Student: Which surface of the target, an MxaD family protein from a Cellvibrionales bacterium, does this nanobody cover?

Target: MVELTVIRNISASIDTVWAVLDDYGNLSWIPGADNVEVIGEGVGMTRRLHMPGLDSPIDETLTAKDIAAKTFSYTIPKNAVIPFDDYNATVSVTGDGGSATVNWYCSFDQGDVPEADAKSMIEGSYTMMLDALADKLEA

Starting nanobody: QVQLVESGGGLVQAGDSLRLSCAASGRTVIPFAQGWFRQAPGKERERVASIRYTGDRVDYADSVKGRFTISRDNAKRTLYLQMNTLKPEDTAVYYCAAMFIHPMEYWGQGTQVTVSS

Predicted structure:
């Protein structure tokens, strides 16, 4: 089992950052996330990610949200693309005044993937996404 | 971020072979999947071949099975497409792509392959 966290400070208010992340089915802030199908609403809803390079979509299902605490959790059910099992993630936004900190935690069973490679896949992806979020909001 | 650059295209005759290369540069992030795509004039972009991180999950379009082989060299951060027994129908701009979680995709600018009869 692998656990990791990526932390990113963003020079924008907590409410500004949270408003983007709270809109769970809207991934327009992520470069290349052009084909997202939204299924359901509220806790239990799924953002289904269609990628032109892949035969099968990747589902990300919202499992918990606390608006007051500015946190949500989601899972990625077993699929033919991602070689990890029991993937669970929690995103939270904290900070003060004009600055926010995004904490993106996950845990998963890396299966046959070496731990260092599995961490690189996830940490690298989270870092690229949070850099894109910062670029969008700090501009 | 990640940049992808294709090379190895050109003008060849039917029956010839070509090897395309796709070099990755920039941020060192391991993709979950990589692939080759092509787009002929007036047609939709189509997947030609894809390979998963483990390398044992490879998919090919029916039109290229048995003729094309996808492979990669992780040390060189390079994806390859070996194209054998080329046909005029294979004429297209060929693109490589890398796919990351949450779902970031990066694409090269393409390399032209032209197969004359």
């Amino acid at each position: 089992m692998v656990e990791l966290t990526v932390i990113r400070n963003i020079s924008a208010s907590i409410d500004t950052v949270w408003a983007v992340l709270d809109d769970y089915g809207n991934l327009s802030w992520i470069p290349g996330a052009d084909n997202v199908e939204v299924i359901g609403e509220g806790v239990g809803m799924t953002r289904r990610l269609h990628m032109p390079g892949l035969d099968s979509p990747i589902d990300e299902t919202l499992t918990a949200k606390d608006i007051a605490a500015k946190t949500f959790s989601y899972t990625i059910p077993k699929n033919a693309v991602i070689p990890f099992d029991d993937y669970n993630a929690t995103v939270s936004v904290t900070g003060d005044g004009g600055s926010a900190t995004v904490n993106w935690y996950c845990s998963f069973d890396q299966g046959d993937v070496p731990e260092a490679d599995a961490k690189s896949m996830i940490e690298g992806s989270y870092t690229m996404m949070l850099d894109a979020l910062a670029d969008k909001l700090e501009a | 971020q990640v940049q992808l650059v294709e090379s190895g295209g050109g003008l060849v005759q039917a029956g010839d072979s070509l090897r395309l290369s796709c070099a990755a540069s920039g941020r060192t992030v391991i993709p979950f999947a990589q692939g080759w795509f092509r787009q002929a004039p007036g047609k939709e972009r189509e997947r030609v071949a894809s390979i998963r991180y483990t390398g044992d999950r490879v998919d090919y379009a029916d039109s290229v099975k048995g003729r094309f082989t996808i492979s990669r060299d992780n040390a060189k951060r390079t994806l390859y497409l070996q194209m054998n027994t080329l046909k005029p129908e294979d004429t297209a701009v060929y693109y490589c792509a890398a796919m990351f979680i949450h779902p970031m995709e990066y694409w090269g600018q393409g390399t032209q392959v032209t197969v004359s009869s």

Tutor: A methionine-rich helix face and the largely hydrophobic loops and strands beside it. The structures and binding effects we discuss are all predictions, not measurements. Numbering is sequential along each chain.

Student: In the binder's CDR3, Glu105 lies against target Met51 and Pro52. What does Glu105Ile do?

Tutor: This mutant is predicted to bind more tightly and becomes the working design. Isoleucine keeps both contacts, reaches target Gly32 and forms a backbone hydrogen bond with target Pro31. This nonpolar patch probably prefers an uncharged neighbor.

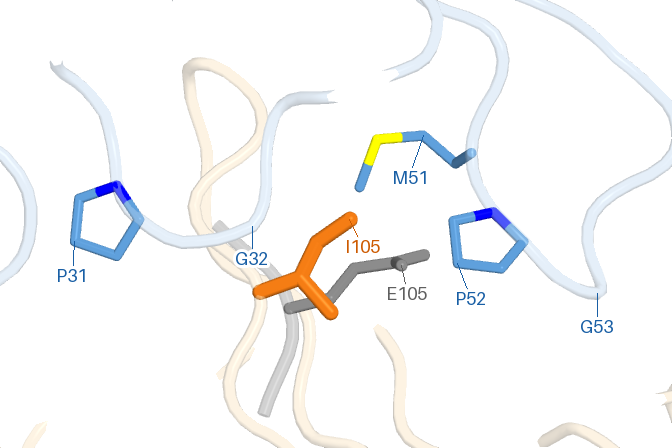
Glu105Ile, old side chain gray and new orange, with target Pro31, Met51 and Pro52 in blue. Dashes in these pictures mark polar contacts in a single prediction; a bond that most other predictions lack is treated as absent in the text.

Student: And Arg27Lys + Tyr106Ser? CDR1's Arg27 contacts target Met128 and forms a salt bridge with Asp131; CDR3's Tyr106 grazes target Pro31 and Met128.

Tutor: The pair is predicted to be neutral and is not kept. Lysine touches target Thr127 and Met128 without the bridge, and serine makes no lasting contact.

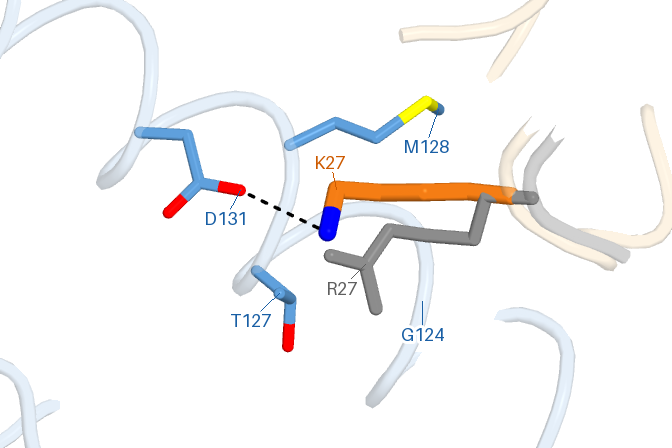
Arg27Lys near target Thr127, Met128 and Asp131.

Student: What about Ile30Phe + Tyr106Gly? CDR1's Ile30 rests on the target helix at Asp117, Ser120 and Met121.

Tutor: The modelled interaction gets much weaker. Phenylalanine has the same partners, and glycine has none. Ring bulk or a looser CDR3 could be responsible.

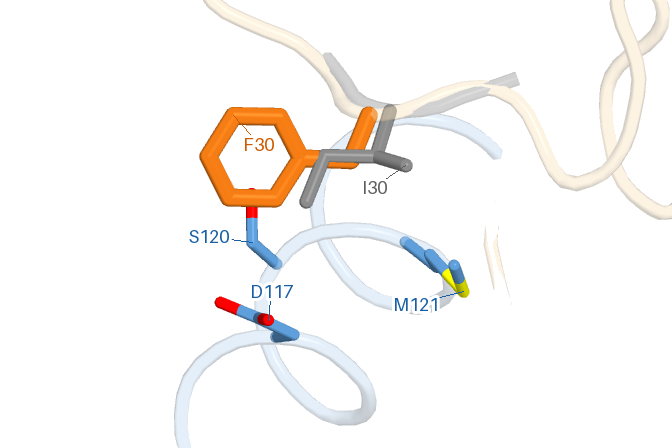
Ile30Phe beside target Asp117, Ser120 and Met121.

Student: CDR3's Met99 touches target Met51 and Pro52. How does Met99Tyr fare?

Tutor: It is predicted to be tolerated, without gain, so methionine stays. Tyrosine adds target Leu54 and a hydrogen bond to Pro52's backbone, so extra contacts need not help.

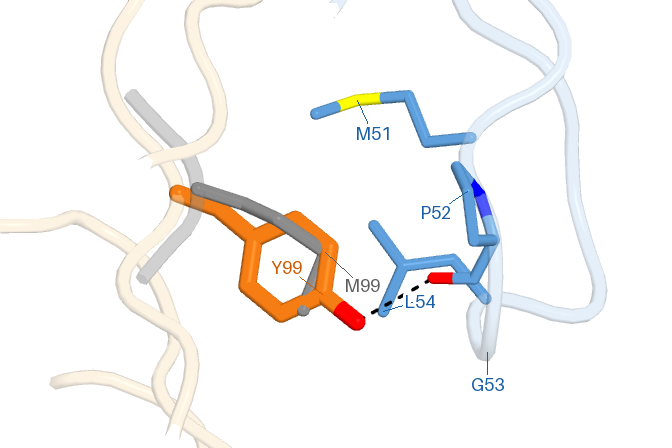
Met99Tyr beside target Met51, Pro52 and Leu54.

Student: What of Arg27Gly + Ile30Glu, both facing the helix?

Tutor: The predicted effect is negative. Glycine loses the salt bridge, and glutamate only brushes target Met121, perhaps repelled by nearby Asp117.

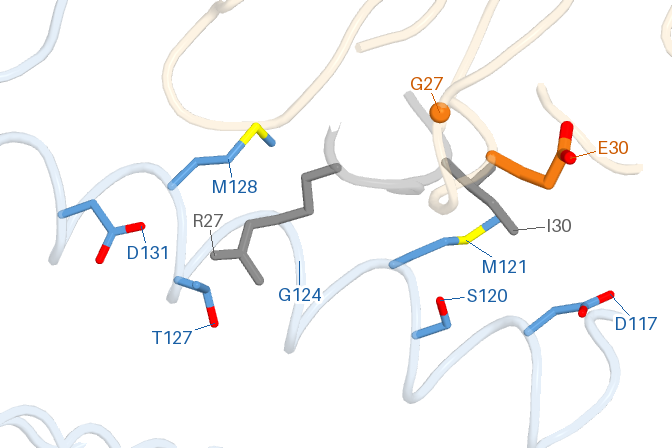
Arg27Gly + Ile30Glu along target Asp117, Met121, Met128 and Asp131.

Student: And Phe32Leu + His102Gly? CDR1's Phe32 touches target Met121. CDR3's His102 hydrogen-bonds to target Glu60, Tyr74 and Tyr87 and lies against Trp104, Tyr126 and Met129.

Tutor: The pair is computed to be favorable and joins the working design. Leucine adds target Met51, Val81 and Ile82, while glycine makes only glancing contact. Leucine may fit better, or burying histidine may cost more than its bonds repay.

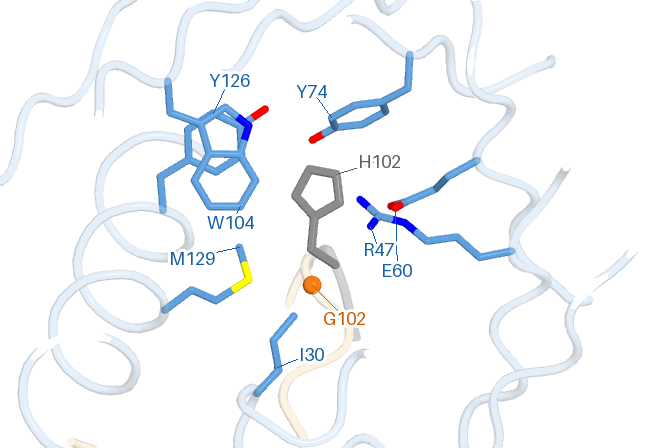
His102Gly among target Glu60, Tyr74, Trp104 and Tyr126.

Student: Binder Ile30 now touches target Asp117 and Met121, and binder Pro31 grazes the latter. What does Ile30Gly + Pro31Ala do?

Tutor: This mutant is predicted to bind far more weakly. Both new residues merely skim the helix. Lost packing and a floppier CDR1 are likely reasons.

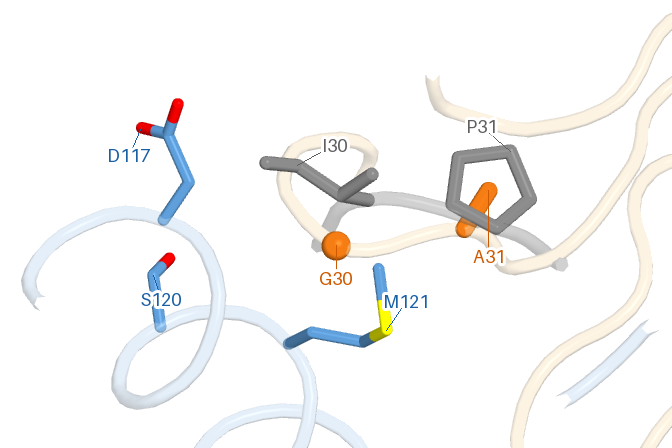
Ile30Gly + Pro31Ala beside target Asp117, Ser120 and Met121.

Student: In CDR3, Phe100 meets target Met128, and Ile101 meets target Met121 and Ile122. What about Phe100Thr + Ile101Val?

Tutor: That is computed to be unfavorable. Both hydrogen-bond to target Ser125, valine through its backbone, but threonine leaves Met128. The bonds probably cannot make up for lost hydrophobic bulk.

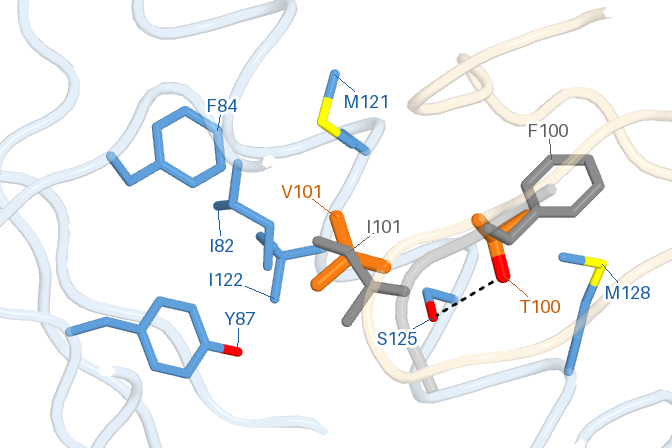
Phe100Thr + Ile101Val near target Met121, Ile122, Ser125 and Met128.

Student: And Tyr53Arg + Thr54Ile in CDR2? Tyrosine touches target Val113 and Met121 and hydrogen-bonds to Asp117; threonine grazes target Pro83.

Tutor: Predicted binding is about unchanged, so neither is kept. Arginine loses the bond, while isoleucine contacts target Pro83, Phe84, Val113 and Met121. Loss and gain may cancel.

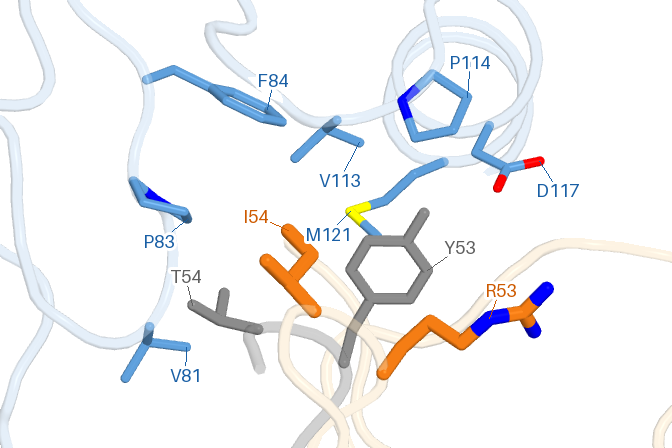
Tyr53Arg + Thr54Ile near target Pro83, Val113, Asp117 and Met121.

Student: How about Arg27Lys + Tyr106Ile, with that arginine still bridging and that tyrosine now against target Pro31?

Tutor: The modelled interaction holds level, and the working design stands. Lysine again trades target Asp131 for Thr127, and isoleucine finds no stable partner.

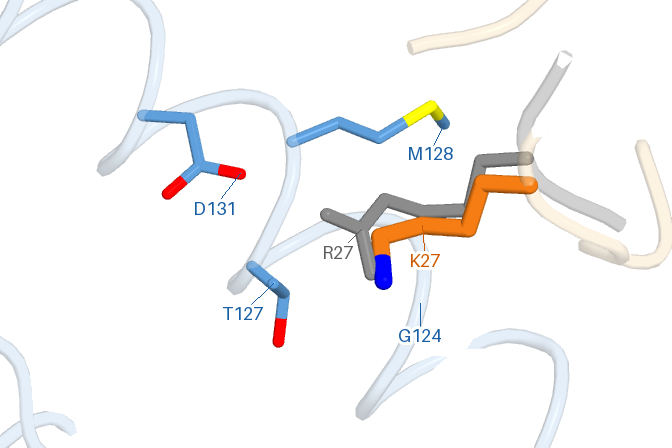
Arg27Lys beside target Thr127, Met128 and Asp131.

Student: Arg27Phe + Tyr53Arg changes the partners of target Asp131 and Asp117. What follows?

Tutor: It is predicted to be damaging. Arginine forms a salt bridge with Asp117, while phenylalanine keeps target Met128 but loses Asp131. The new bridge apparently does not cover what the old residues supplied.

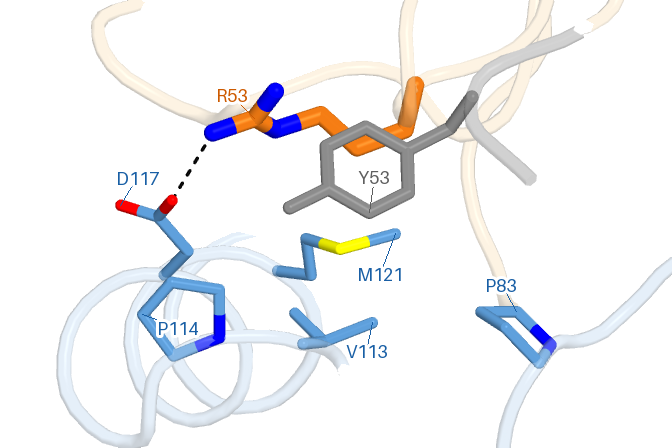
Tyr53Arg near target Val113, Asp117 and Met121.

Student: And Leu32Phe + Ser50Glu? Leucine touches target Met51, Val81, Ile82 and Met121; CDR2's Ser50 grazes target Gly53.

Tutor: The predicted effect is neutral, so both are left out. Phenylalanine retains Val81 and Ile82, and glutamate reaches target Leu54. This hints that leucine is not essential.

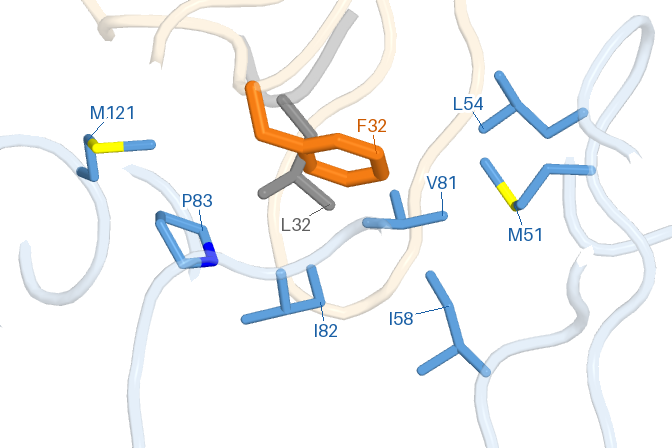
Leu32Phe among target Met51, Val81, Ile82 and Met121.

Student: What about Ile30Val + Met104Leu? Binder Ile30 still meets target Asp117 and Met121; CDR3's Met104 meets target Ile30, Ser125, Met128 and Met129.

Tutor: The pair is predicted to be advantageous and is carried forward. Valine adds packing and a backbone hydrogen bond with target Ser120; leucine exchanges target Ser125 for Pro31. Compact hydrophobic residues may seat better, though neither replacement can be credited alone.

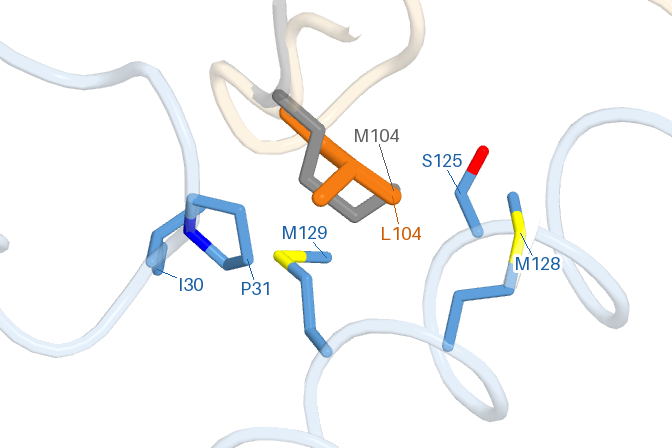
Met104Leu among target Ile30, Pro31, Met128 and Met129.

Student: Binder Arg27 and Phe100 both lean on target Met128. What does Arg27Lys + Phe100Ile do?

Tutor: The predicted effect is strongly negative. Both still reach Met128 and isoleucine adds target Ser125, but the salt bridge goes. Since lysine is tolerated in earlier mutants, losing the ring is the likelier cause.

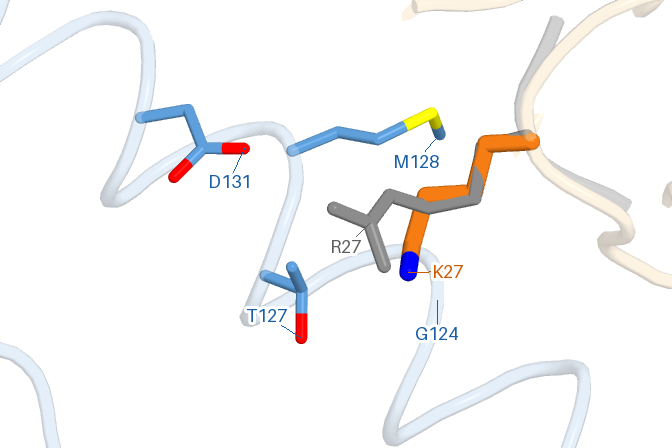
Arg27Lys with target Thr127, Met128 and Asp131.

Student: And Arg27Ser + Val29Arg? CDR1's Val29 lies over target Gly124 and Met128.

Tutor: This mutant is predicted to bind much more weakly. Serine loses touch with the target, and arginine keeps valine's partners without restoring the bridge. It may also be too large so near the helix.

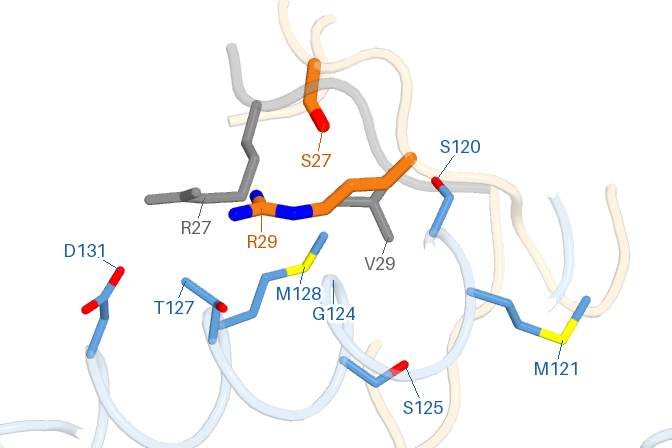
Arg27Ser + Val29Arg along target Gly124, Met128 and Asp131.

Student: Binder Tyr53 bonds to target Asp117, and binder Tyr106 now touches target Met128. How does Tyr53Ser + Tyr106Arg fare?

Tutor: The modelled interaction gets weaker. Serine seems too short to reach Asp117, and arginine only brushes target Pro31.

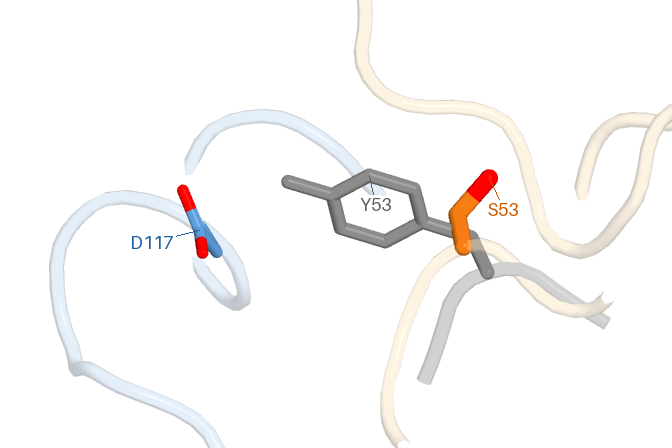
Tyr53Ser beside target Asp117.

Student: Binder Ile101 sits against target Ile82, Met121 and Ile122. What about Ile101Leu?

Tutor: It is predicted to be tolerated but no better, so isoleucine stays. Leucine instead contacts target Tyr87, with a backbone hydrogen bond to Ser125. The pocket seems to accept either shape.

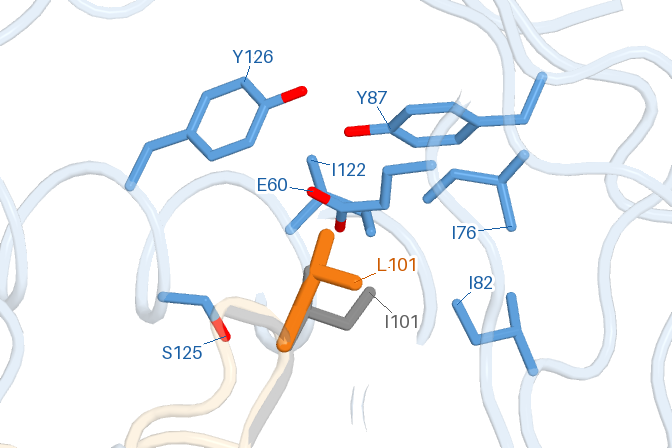
Ile101Leu among target Ile82, Tyr87, Ile122 and Ser125.

Student: Which design is best overall?

Tutor: The one carrying Ile30Val + Phe32Leu + His102Gly + Met104Leu + Glu105Ile, which is predicted to bind far more tightly than the start.

Final nanobody: QVQLVESGGGLVQAGDSLRLSCAASGRTVVPLAQGWFRQAPGKERERVASIRYTGDRVDYADSVKGRFTISRDNAKRTLYLQMNTLKPEDTAVYYCAAMFIGPLIYWGQGTQVTVSS

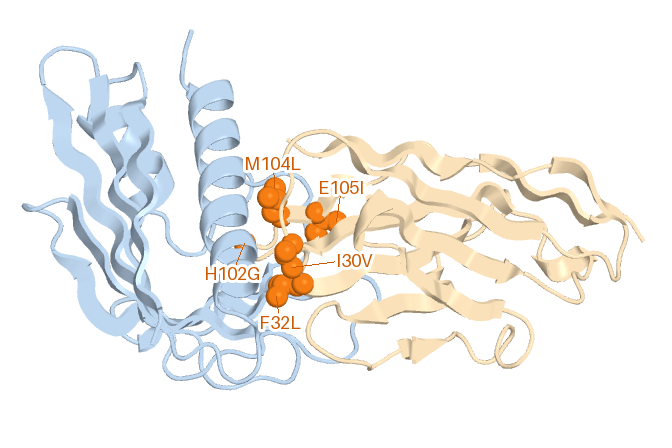
The final complex, target pale blue and binder pale orange, with replaced side chains as orange spheres.

Student: So what does this target want from a binder?

Tutor: The predictions favor a hydrophobic CDR3: phenylalanine at 100 against target Met128, isoleucine or leucine at 101, leucine at 104, and isoleucine at 105 beside target Met51 and Pro52. Glycine suits binder position 102, at least alongside Leu32.

Along the helix, they favor compact nonpolar residues at binder positions 29 and 30, flanked by binder Arg27 and Tyr53 reaching target Asp131 and Asp117. Binder position 106 looks fairly permissive.

They argue against glycine, glutamate or phenylalanine at binder position 30, arginine at 29, losing the positive charge at 27, and removing the ring at 100 or shrinking residue 53, though each warning rests on paired replacements.